# Editing a helical minibinder against a ferritin/DPS protein

A threonine in a loop, set beside a mostly helical surface, is the landmark of this site on a bacterial ferritin/DPS domain-containing protein. It offers a hydroxyl, a methyl group and accessible backbone to a 64-residue minibinder. Every structure and every verdict on binding here comes from a computed model, not a measurement.

Target sequence: MNKKLTKSVNAYIANVGLGYIKLHNLHWNVVGSQFKAVHEYLESLYDSFADVLDESAEILKMCGEQPVASLKEYLALATISELPDKSIDQKKALQIALSDLETLRDQAAAVRTLANKDDVFGIANLMEDHIENYAKQIWFLRSMLA

Starting binder: PSEEEIIEALERMKEIIERYKKVIEEILEDSKDDDDPEAVMEVVAAYLSQMANQLRQVLIMLNN

Predicted complex (target, then binder):
């Protein structure tokens, strides 16, 4: 498989893995009048990230490639920013989650472009499925922030 | 926000810009002989969009 495509999927995996922990930080630390709804929604998001992570790593294995699989490698490759371990207002938490989903949507689109270029249809189709879910969650987050 | 908080936010923005610059430069170097420059441009544009989203987070955290 083309080295650029493998690197691109691994960068995506690293951001999803770091994003999984970041969503837990938000889930644990959110405060506000809508706490329960936001707390539970953030849980649904990181549960979906566990699936995204597993699917992305396994599709690399199916292609004969090696996924990054350690926190050390995730931190080395990730481009999204971590948050301090502190309470965060519910509006800020939703704004951060929205920004990260938009980032991951754009990253999945870049992976899809490289996969299509090389006719790696399995990876391209998987990214389309992830993008569809990102679009749904972005709509939810924008509606909650309206 | 305080002057100190603004200075820290600007330093965070610089770090984000440098992180994405390194990624984009690697993509461009790996693609210098690529036969599909339109696809390479789409990938770079997607990374620029990602950087913009991450820079906006700095502003979100700066606001009270």
């Amino acid at each position: 498989m083309n080295k650029k495509l493998t690197k691109s999927v691994n960068a995506y995996i690293a951001n999803v893995g770091l994003g999984y922990i970041k969503l837990h930080n938000l889930h644990w630390n959110v405060v506000g009048s809508q706490f329960k709804a936001v707390h539970e929604y953030l849980e649904s998001l990181y549960d979906s990230f566990a699936d995204v992570l597993d699917e992305s790593a396994e599709i690399l294995k199916m292609c004969g490639e090696q996924p990054v699989a350690s926190l050390k490698e995730y931190l080395a490759l990730a481009t999204i920013s971590e948050l301090p371990d502190k309470s965060i207002d519910q509006k800020k938490a939703l704004q951060i989650a929205l920004s990260d989903l938009e980032t991951l949507r754009d990253q999945a689109a870049a992976v899809r472009t490289l996969a299509n270029k090389d006719d790696v249809f399995g990876i391209a189709n998987l990214m389309e499925d992830h993008i569809e879910n990102y679009a749904k969650q972005i709509w939810f987050l924008r509606s909650m922030l309206a | 926000p305080s002057e100190e908080e603004i200075i820290e936010a600007l330093e965070r923005m610089k770090e984000i810009i440098e992180r994405y610059k390194k990624v984009i430069e690697e993509i461009l170097e790996d693609s210098k002989d690529d036969d599909d420059p339109e696809a390479v441009m789409e990938v770079v544009a997607a990374y620029l969009s990602q950087m913009a989203n991450q820079l906006r987070q700095v502003l979100i955290m700066l606001n009270n």

The binder's first helix meets that threonine, Thr79, through Arg19 and Tyr20. Further along, binder Asp30 pairs with target Lys7, and Asp34, in the connecting loop, with target Lys4 and Lys117. The second helix presents Gln54 and Gln57 to a polar patch around target Asp100, then Ile60 and Met61 to the surface around target Ile96. Each mutant is made from the best design so far, the baseline, and judged against it.

## 1. I16L/Q54P

The calculation strongly disfavors I16L/Q54P. Gln54 lies against target Ile80 and hydrogen bonds to Asp100, Thr103 and the Ser81 backbone. Proline makes none of these bonds and may also distort the second helix, while binder Tyr20 loses target Thr79. Leu16 gives up only a faint contact, so proline is the likelier cause.

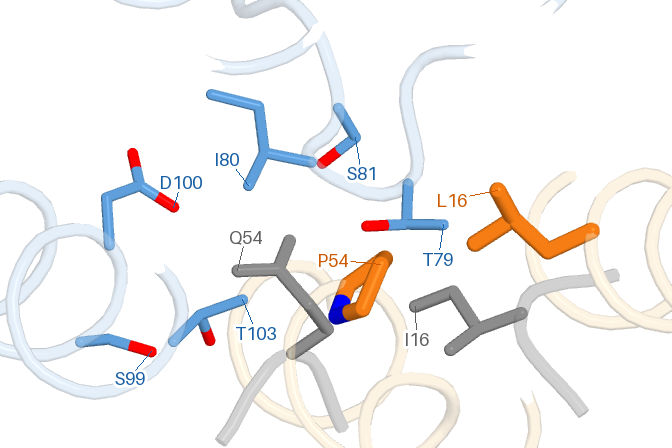
Q54P and I16L near target Thr79, Ser81, Asp100 and Thr103, with old side chains gray, new ones orange and target residues blue. Only one of the repeated predictions is pictured each time, with dashes for its possible hydrogen bonds; a bond that most other predictions lack is treated as absent in the text.

## 2. R19L/E26D

R19L/E26D is disfavored. Leucine still rests against target Thr79, but its side chain cannot donate arginine's hydrogen bond to the backbone there. Also on the first helix, the shorter Asp26 loses a marginal contact with target Lys7. Either loss could contribute.

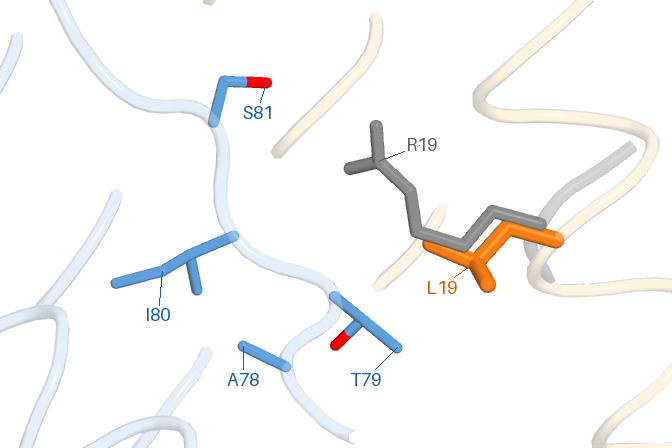
R19L beside the target loop from Ala78 to Ser81.

## 3. V40I/S49A

V40I/S49A is favored by the calculation and becomes the baseline. Both edits lie on the second helix. Val40 only grazes target Lys4, whereas isoleucine also brushes Leu114 and Lys117. Ala49 gives up serine's hydrogen bond to target Asp106. A little more nonpolar surface and alanine's preference for helices may outweigh that loss, though the two contributions cannot be separated.

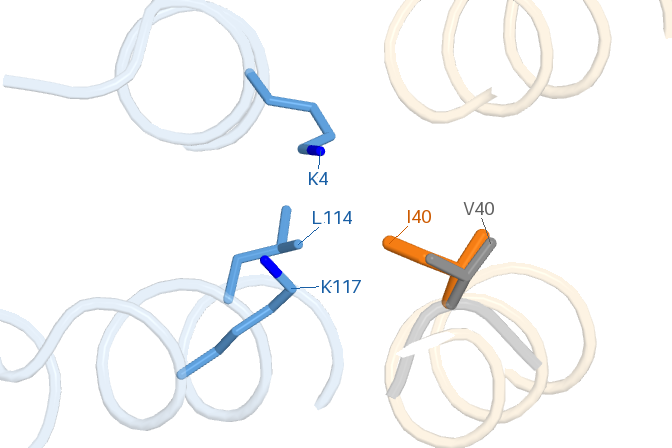
V40I among target Lys4, Leu114 and Lys117.

## 4. V43F/Y47L

The V43F/Y47L mutant comes out disfavored. In the baseline's second helix, Val43 sits against target Thr113 and Leu114, and Tyr47 against target Ala110. Leu47 finds no lasting partner, and Phe43 turns up on a different target patch, at Leu83, Pro84 and Ile88. The binder has been repositioned, perhaps because the ring fits poorly where valine sat.

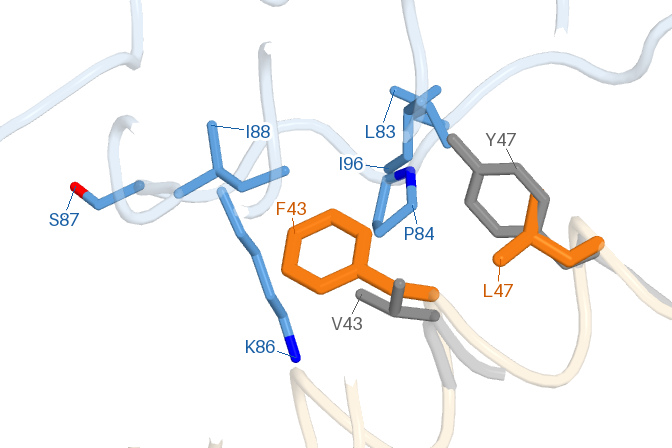
V43F and Y47L with target Leu83, Pro84 and Ile88, the old binder superimposed on the new pose.

## 5. R12Q/S31A

R12Q/S31A, both on the first helix, is heavily disfavored. Alanine lacks the hydroxyl that bonds Ser31 to target Lys4, and Gln12 loses arginine's slight contact with target Glu82. Binder Asp34 also loses its salt bridges, although Asp35 picks up target Lys4. This rearrangement may contribute, but the direct losses look small for so large a penalty.

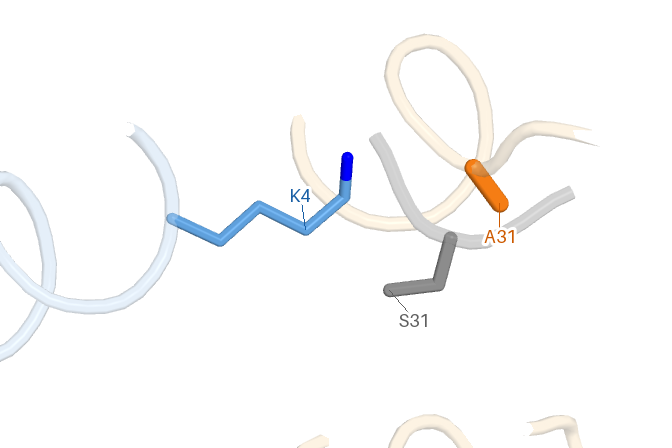
S31A next to target Lys4.

## 6. D34Y/M61W

The calculation disfavors D34Y/M61W by a wide margin. Tyrosine removes the loop charge that paired with target Lys4 and Lys117, and offers no stable contact in return. At the end of the second helix, Trp61 keeps methionine's contacts with target Leu83 and Ile88 but trades Ile96 for Pro84. Lost charge pairing and an oversized ring are both plausible causes.

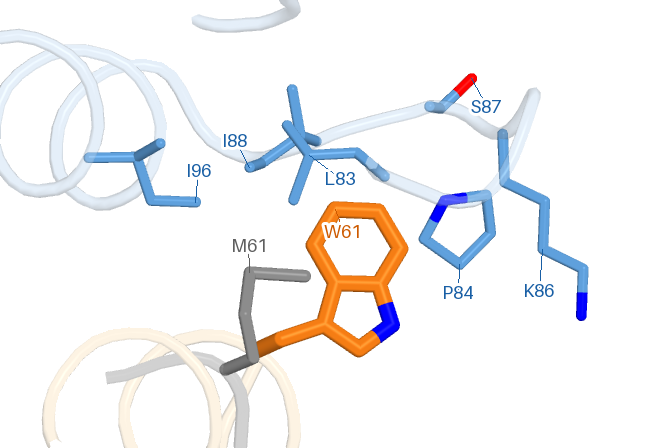
M61W with target Leu83, Pro84, Ile88 and Ile96.

## 7. I40Q/Q54Y

With I40Q/Q54Y, the design is strongly disfavored. Tyr54 still hydrogen bonds to target Asp100 and Thr103, but no longer to the Ser81 backbone, and Gln40 loses isoleucine's light contacts. The binder shifts, breaking the bridge from its Asp34 to target Lys117. Making room for tyrosine may cost more than its retained bonds are worth.

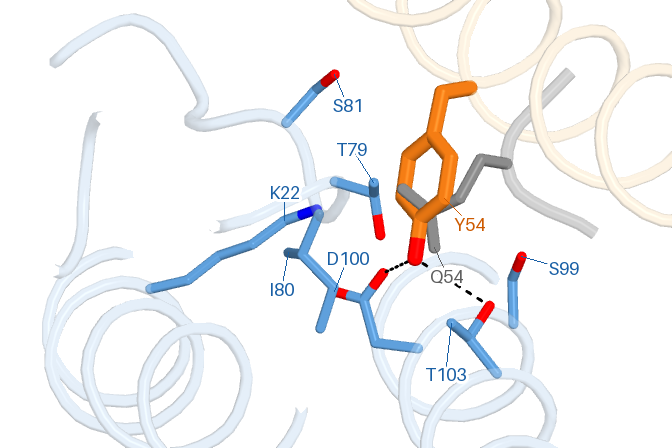
Q54Y among target Ile80, Ser81, Asp100 and Thr103.

## 8. A39G/N64Y

A39G/N64Y is sharply disfavored. Ala39 rests against target Lys117, while glycine only skims target Thr113. At the binder's C terminus, Tyr64 loses asparagine's faint contact with target Lys92. These small changes hardly explain the result; glycine may also loosen the start of the second helix.

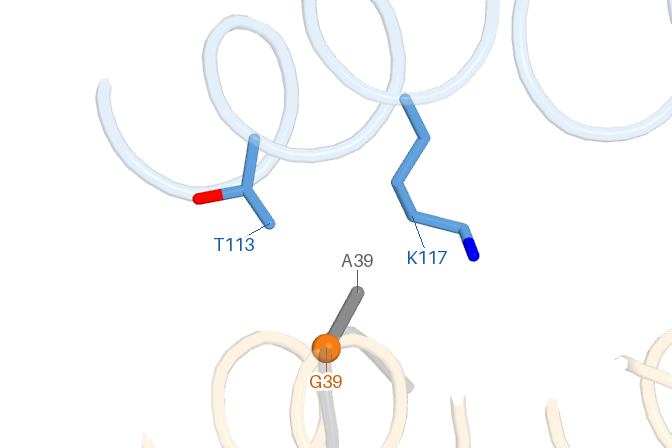
A39G near target Thr113 and Lys117.

## 9. R12L/R19H

The calculation heavily disfavors R12L/R19H. In this baseline, Arg19 lies against target Thr79 and bonds to the Ile80 backbone, whereas the shorter histidine only just reaches Ala78 and Thr79. Position 12 swaps one marginal contact for another. Binder Ile60 and Met61 also lose some packing, suggesting a disturbance that extends beyond the first helix.

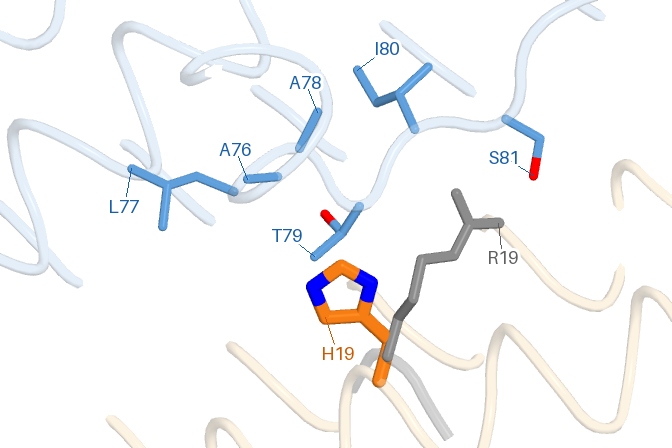
R19H along the target stretch from Ala76 to Ser81.

## 10. V23R/A49S

V23R/A49S is neither favored nor disfavored, and the baseline stays. Where Val23 on the first helix scarcely meets target Thr79, arginine reaches target Leu77, lying against it and bonding to its backbone. Ser49 recovers the hydrogen bond to target Asp106. The added bonds bring no net predicted gain, possibly because these groups must give up water to form them.

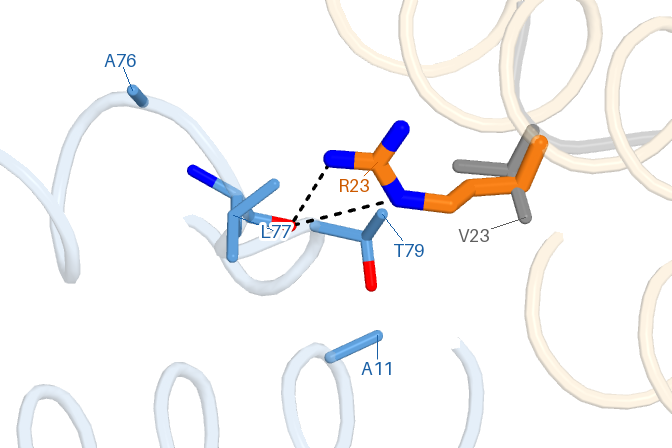
V23R beside target Ala76, Leu77 and Thr79.

## 11. Y20R/E42Y

The Y20R/E42Y mutant is strongly disfavored. Arg20 preserves tyrosine's packing and hydrogen bonding with target Thr79 and adds a bond to its backbone. On the second helix, Tyr42 loses only glutamate's slight contact with target Thr113. The contacts do not explain the drop, although a flexible arginine may be a poor substitute for a rigid ring.

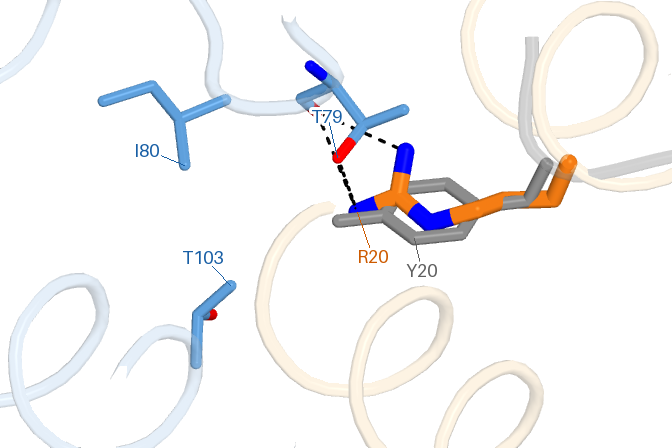
Y20R with target Thr79, Ile80 and Thr103.

## 12. E4K/Q50M

The calculation strongly favors E4K/Q50M, and both edits join V40I/S49A in the baseline. Midway along the second helix, Met50 keeps glutamine's packing against target Thr103 and Gln107 while leaving Asp106. Gln50 makes no hydrogen bond to the target in the previous baseline, so methionine may cover this surface without the cost of burying an amide. Binder Tyr20 gains a bond to the target Thr79 backbone, and Glu42 gains one to target Thr113.

Binder position 4 stays off the interface before and after, but its charge reversal could act at a distance, so Met50 cannot take sole credit.

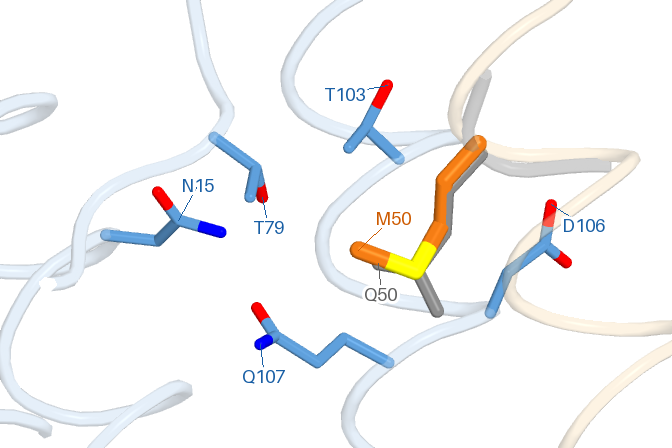
Q50M facing target Thr103, Asp106 and Gln107.

## 13. S31P/Q54E

Against the new baseline, S31P/Q54E is disfavored. Glutamate keeps most of glutamine's contacts, but the hydrogen bond to target Asp100 gives way to a close approach of negative charges. Pro31 loses serine's bond to target Lys4 and may strain the end of the first helix. Repulsion is a reasonable explanation, though it is not isolated here.

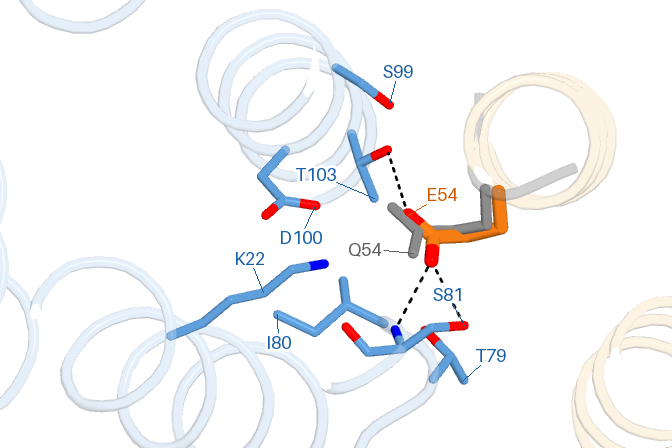
Q54E near target Ser81, Asp100 and Thr103.

## 14. Y20S/I40W

Y20S/I40W is disfavored by the calculation. Serine loses all of tyrosine's hold on target Thr79. Trp40 sits more fully against target Lys4 and Leu114 than isoleucine does, but binder Asp34 loses its bridge to that lysine. Any benefit from the larger side chain apparently fails to cover these losses.

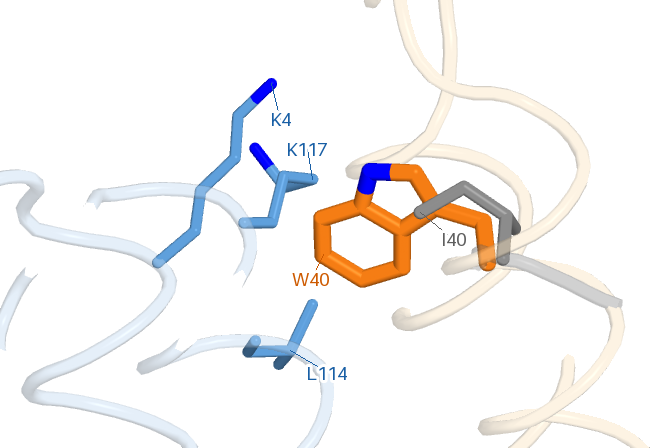
I40W with target Lys4, Leu114 and Lys117.

## 15. Q54N/M61E

The calculation disfavors Q54N/M61E. One methylene shorter than glutamine, Asn54 keeps the bond to target Thr103 but loses Ile80, Ser81 and Asp100. Glu61 stays against target Leu83 while leaving Ile88 and Ile96. Both short reach and a charge on a nonpolar patch are likely to be costly.

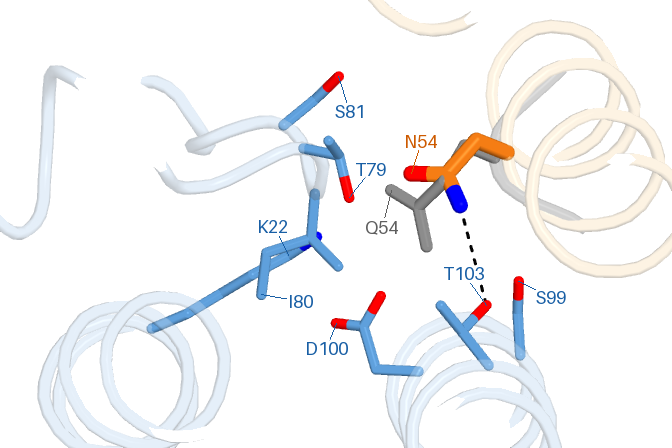
Q54N among target Ile80, Ser81, Asp100 and Thr103.

## 16. D35R/Q57L

D35R/Q57L ends up disfavored. Leu57 still lies against target Ile96 and Ser99 but cannot make glutamine's hydrogen bonds to Lys22, Ser99 and Asp100. Nearby, binder Gln54 loses its bond to the target Ser81 backbone. Arg35 loses a light contact with target Lys117 and adds positive charge to a loop facing lysines, so either edit could be responsible.

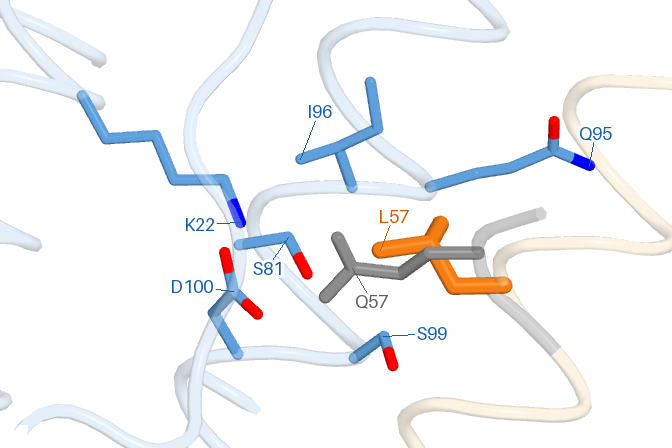
Q57L beside target Lys22, Ile96, Ser99 and Asp100.

## 17. Y20K/D30K

Y20K/D30K is disfavored by a large margin. Lys20 keeps packing and a side-chain hydrogen bond with target Thr79, but loses the backbone bond. At binder position 30, a salt bridge to target Lys7 becomes an encounter between positive charges. That repulsion probably compounds the loss of the tyrosine ring.

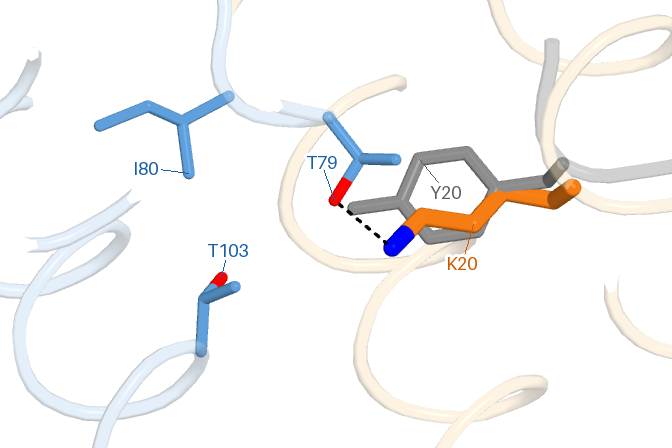
Y20K near target Thr79, Ile80 and Thr103.

## 18. Q57I/M61L

The calculation is essentially indifferent to Q57I/M61L, which is not carried forward. Ile57 keeps the packing against target Ile96 and Ser99 while losing glutamine's hydrogen bonds. Leu61 retains target Leu83 and Ile96 but releases Ile88 and Lys92. The Gln57 bonds therefore seem dispensable in this setting, and their loss alone is unlikely to explain mutant 16.

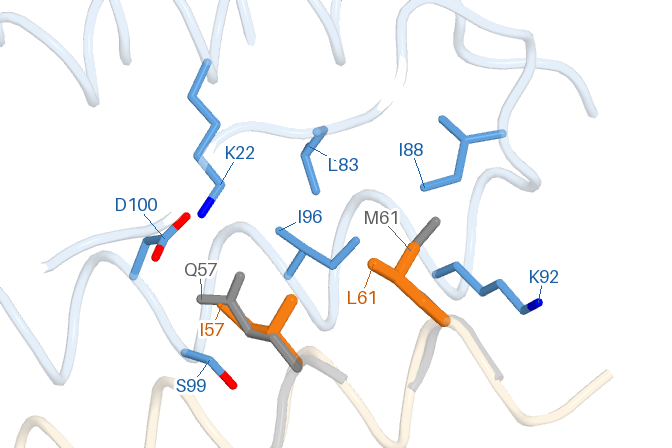
Q57I and M61L with target Leu83, Ile96, Ser99 and Asp100.

## 19. R19M/S31N

R19M/S31N comes out about level with the baseline, which is kept. Arg19 here bonds to the backbone of target Leu75, Ala76 and Ala78, whereas methionine simply leans on Thr79. Asn31 loses serine's bond to target Lys4. Neither polar interaction appears essential, so the earlier penalties at these positions may reflect the particular replacements or their companion edits.

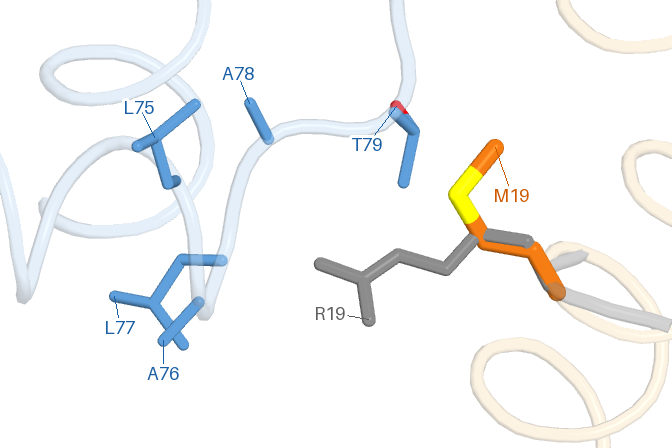
R19M along the target stretch from Leu75 to Thr79.

## The resulting design and what the target wants

The best design is mutant 12, which carries E4K/V40I/S49A/Q50M. The calculation strongly favors it over the start, and its interface is predicted with confidence.

Final binder: PSEKEIIEALERMKEIIERYKKVIEEILEDSKDDDDPEAIMEVVAAYLAMMANQLRQVLIMLNN

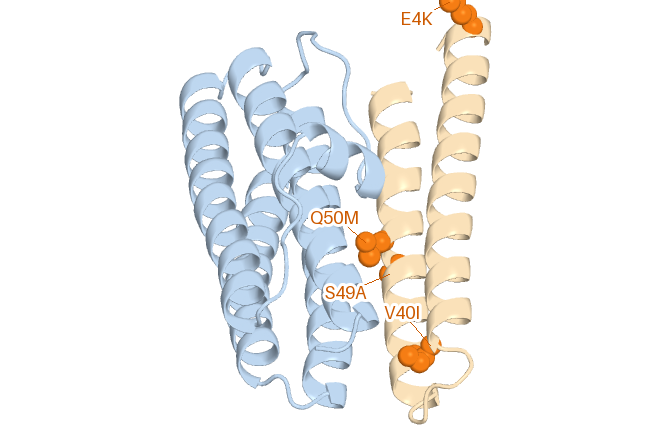
The final complex, with the target pale blue, the binder pale orange and the side chains changed by E4K/V40I/S49A/Q50M as orange spheres.

Because every mutant pairs two edits, preferences at single positions remain inferences. At the centre, the predictions favor glutamine at binder position 54, with the reach and neutral amide to link target Ser81, Asp100 and Thr103, and tyrosine at 20, against target Thr79. Every mutant replacing either is disfavored. They also favor keeping acids at 30 and 34, opposite target Lys4, Lys7 and Lys117.

Along the binder's second helix, the predictions favor nonpolar side chains of modest size: Ala39, Ile40, Val43, Met50 over target Thr103 and Gln107, and methionine or leucine at 61 beside target Leu83 and Ile96. Binder positions 19, 31 and 57 tolerate some replacements despite losing hydrogen bonds, and 49 accepts alanine or serine.

The designs they disfavor put proline or glycine in the helices, bulky rings at 40, 43, 54 or 61, a charge on the nonpolar patch, or like charges beside target Asp100 and Lys7. Extra hydrogen bonds alone are no assurance of better predicted binding.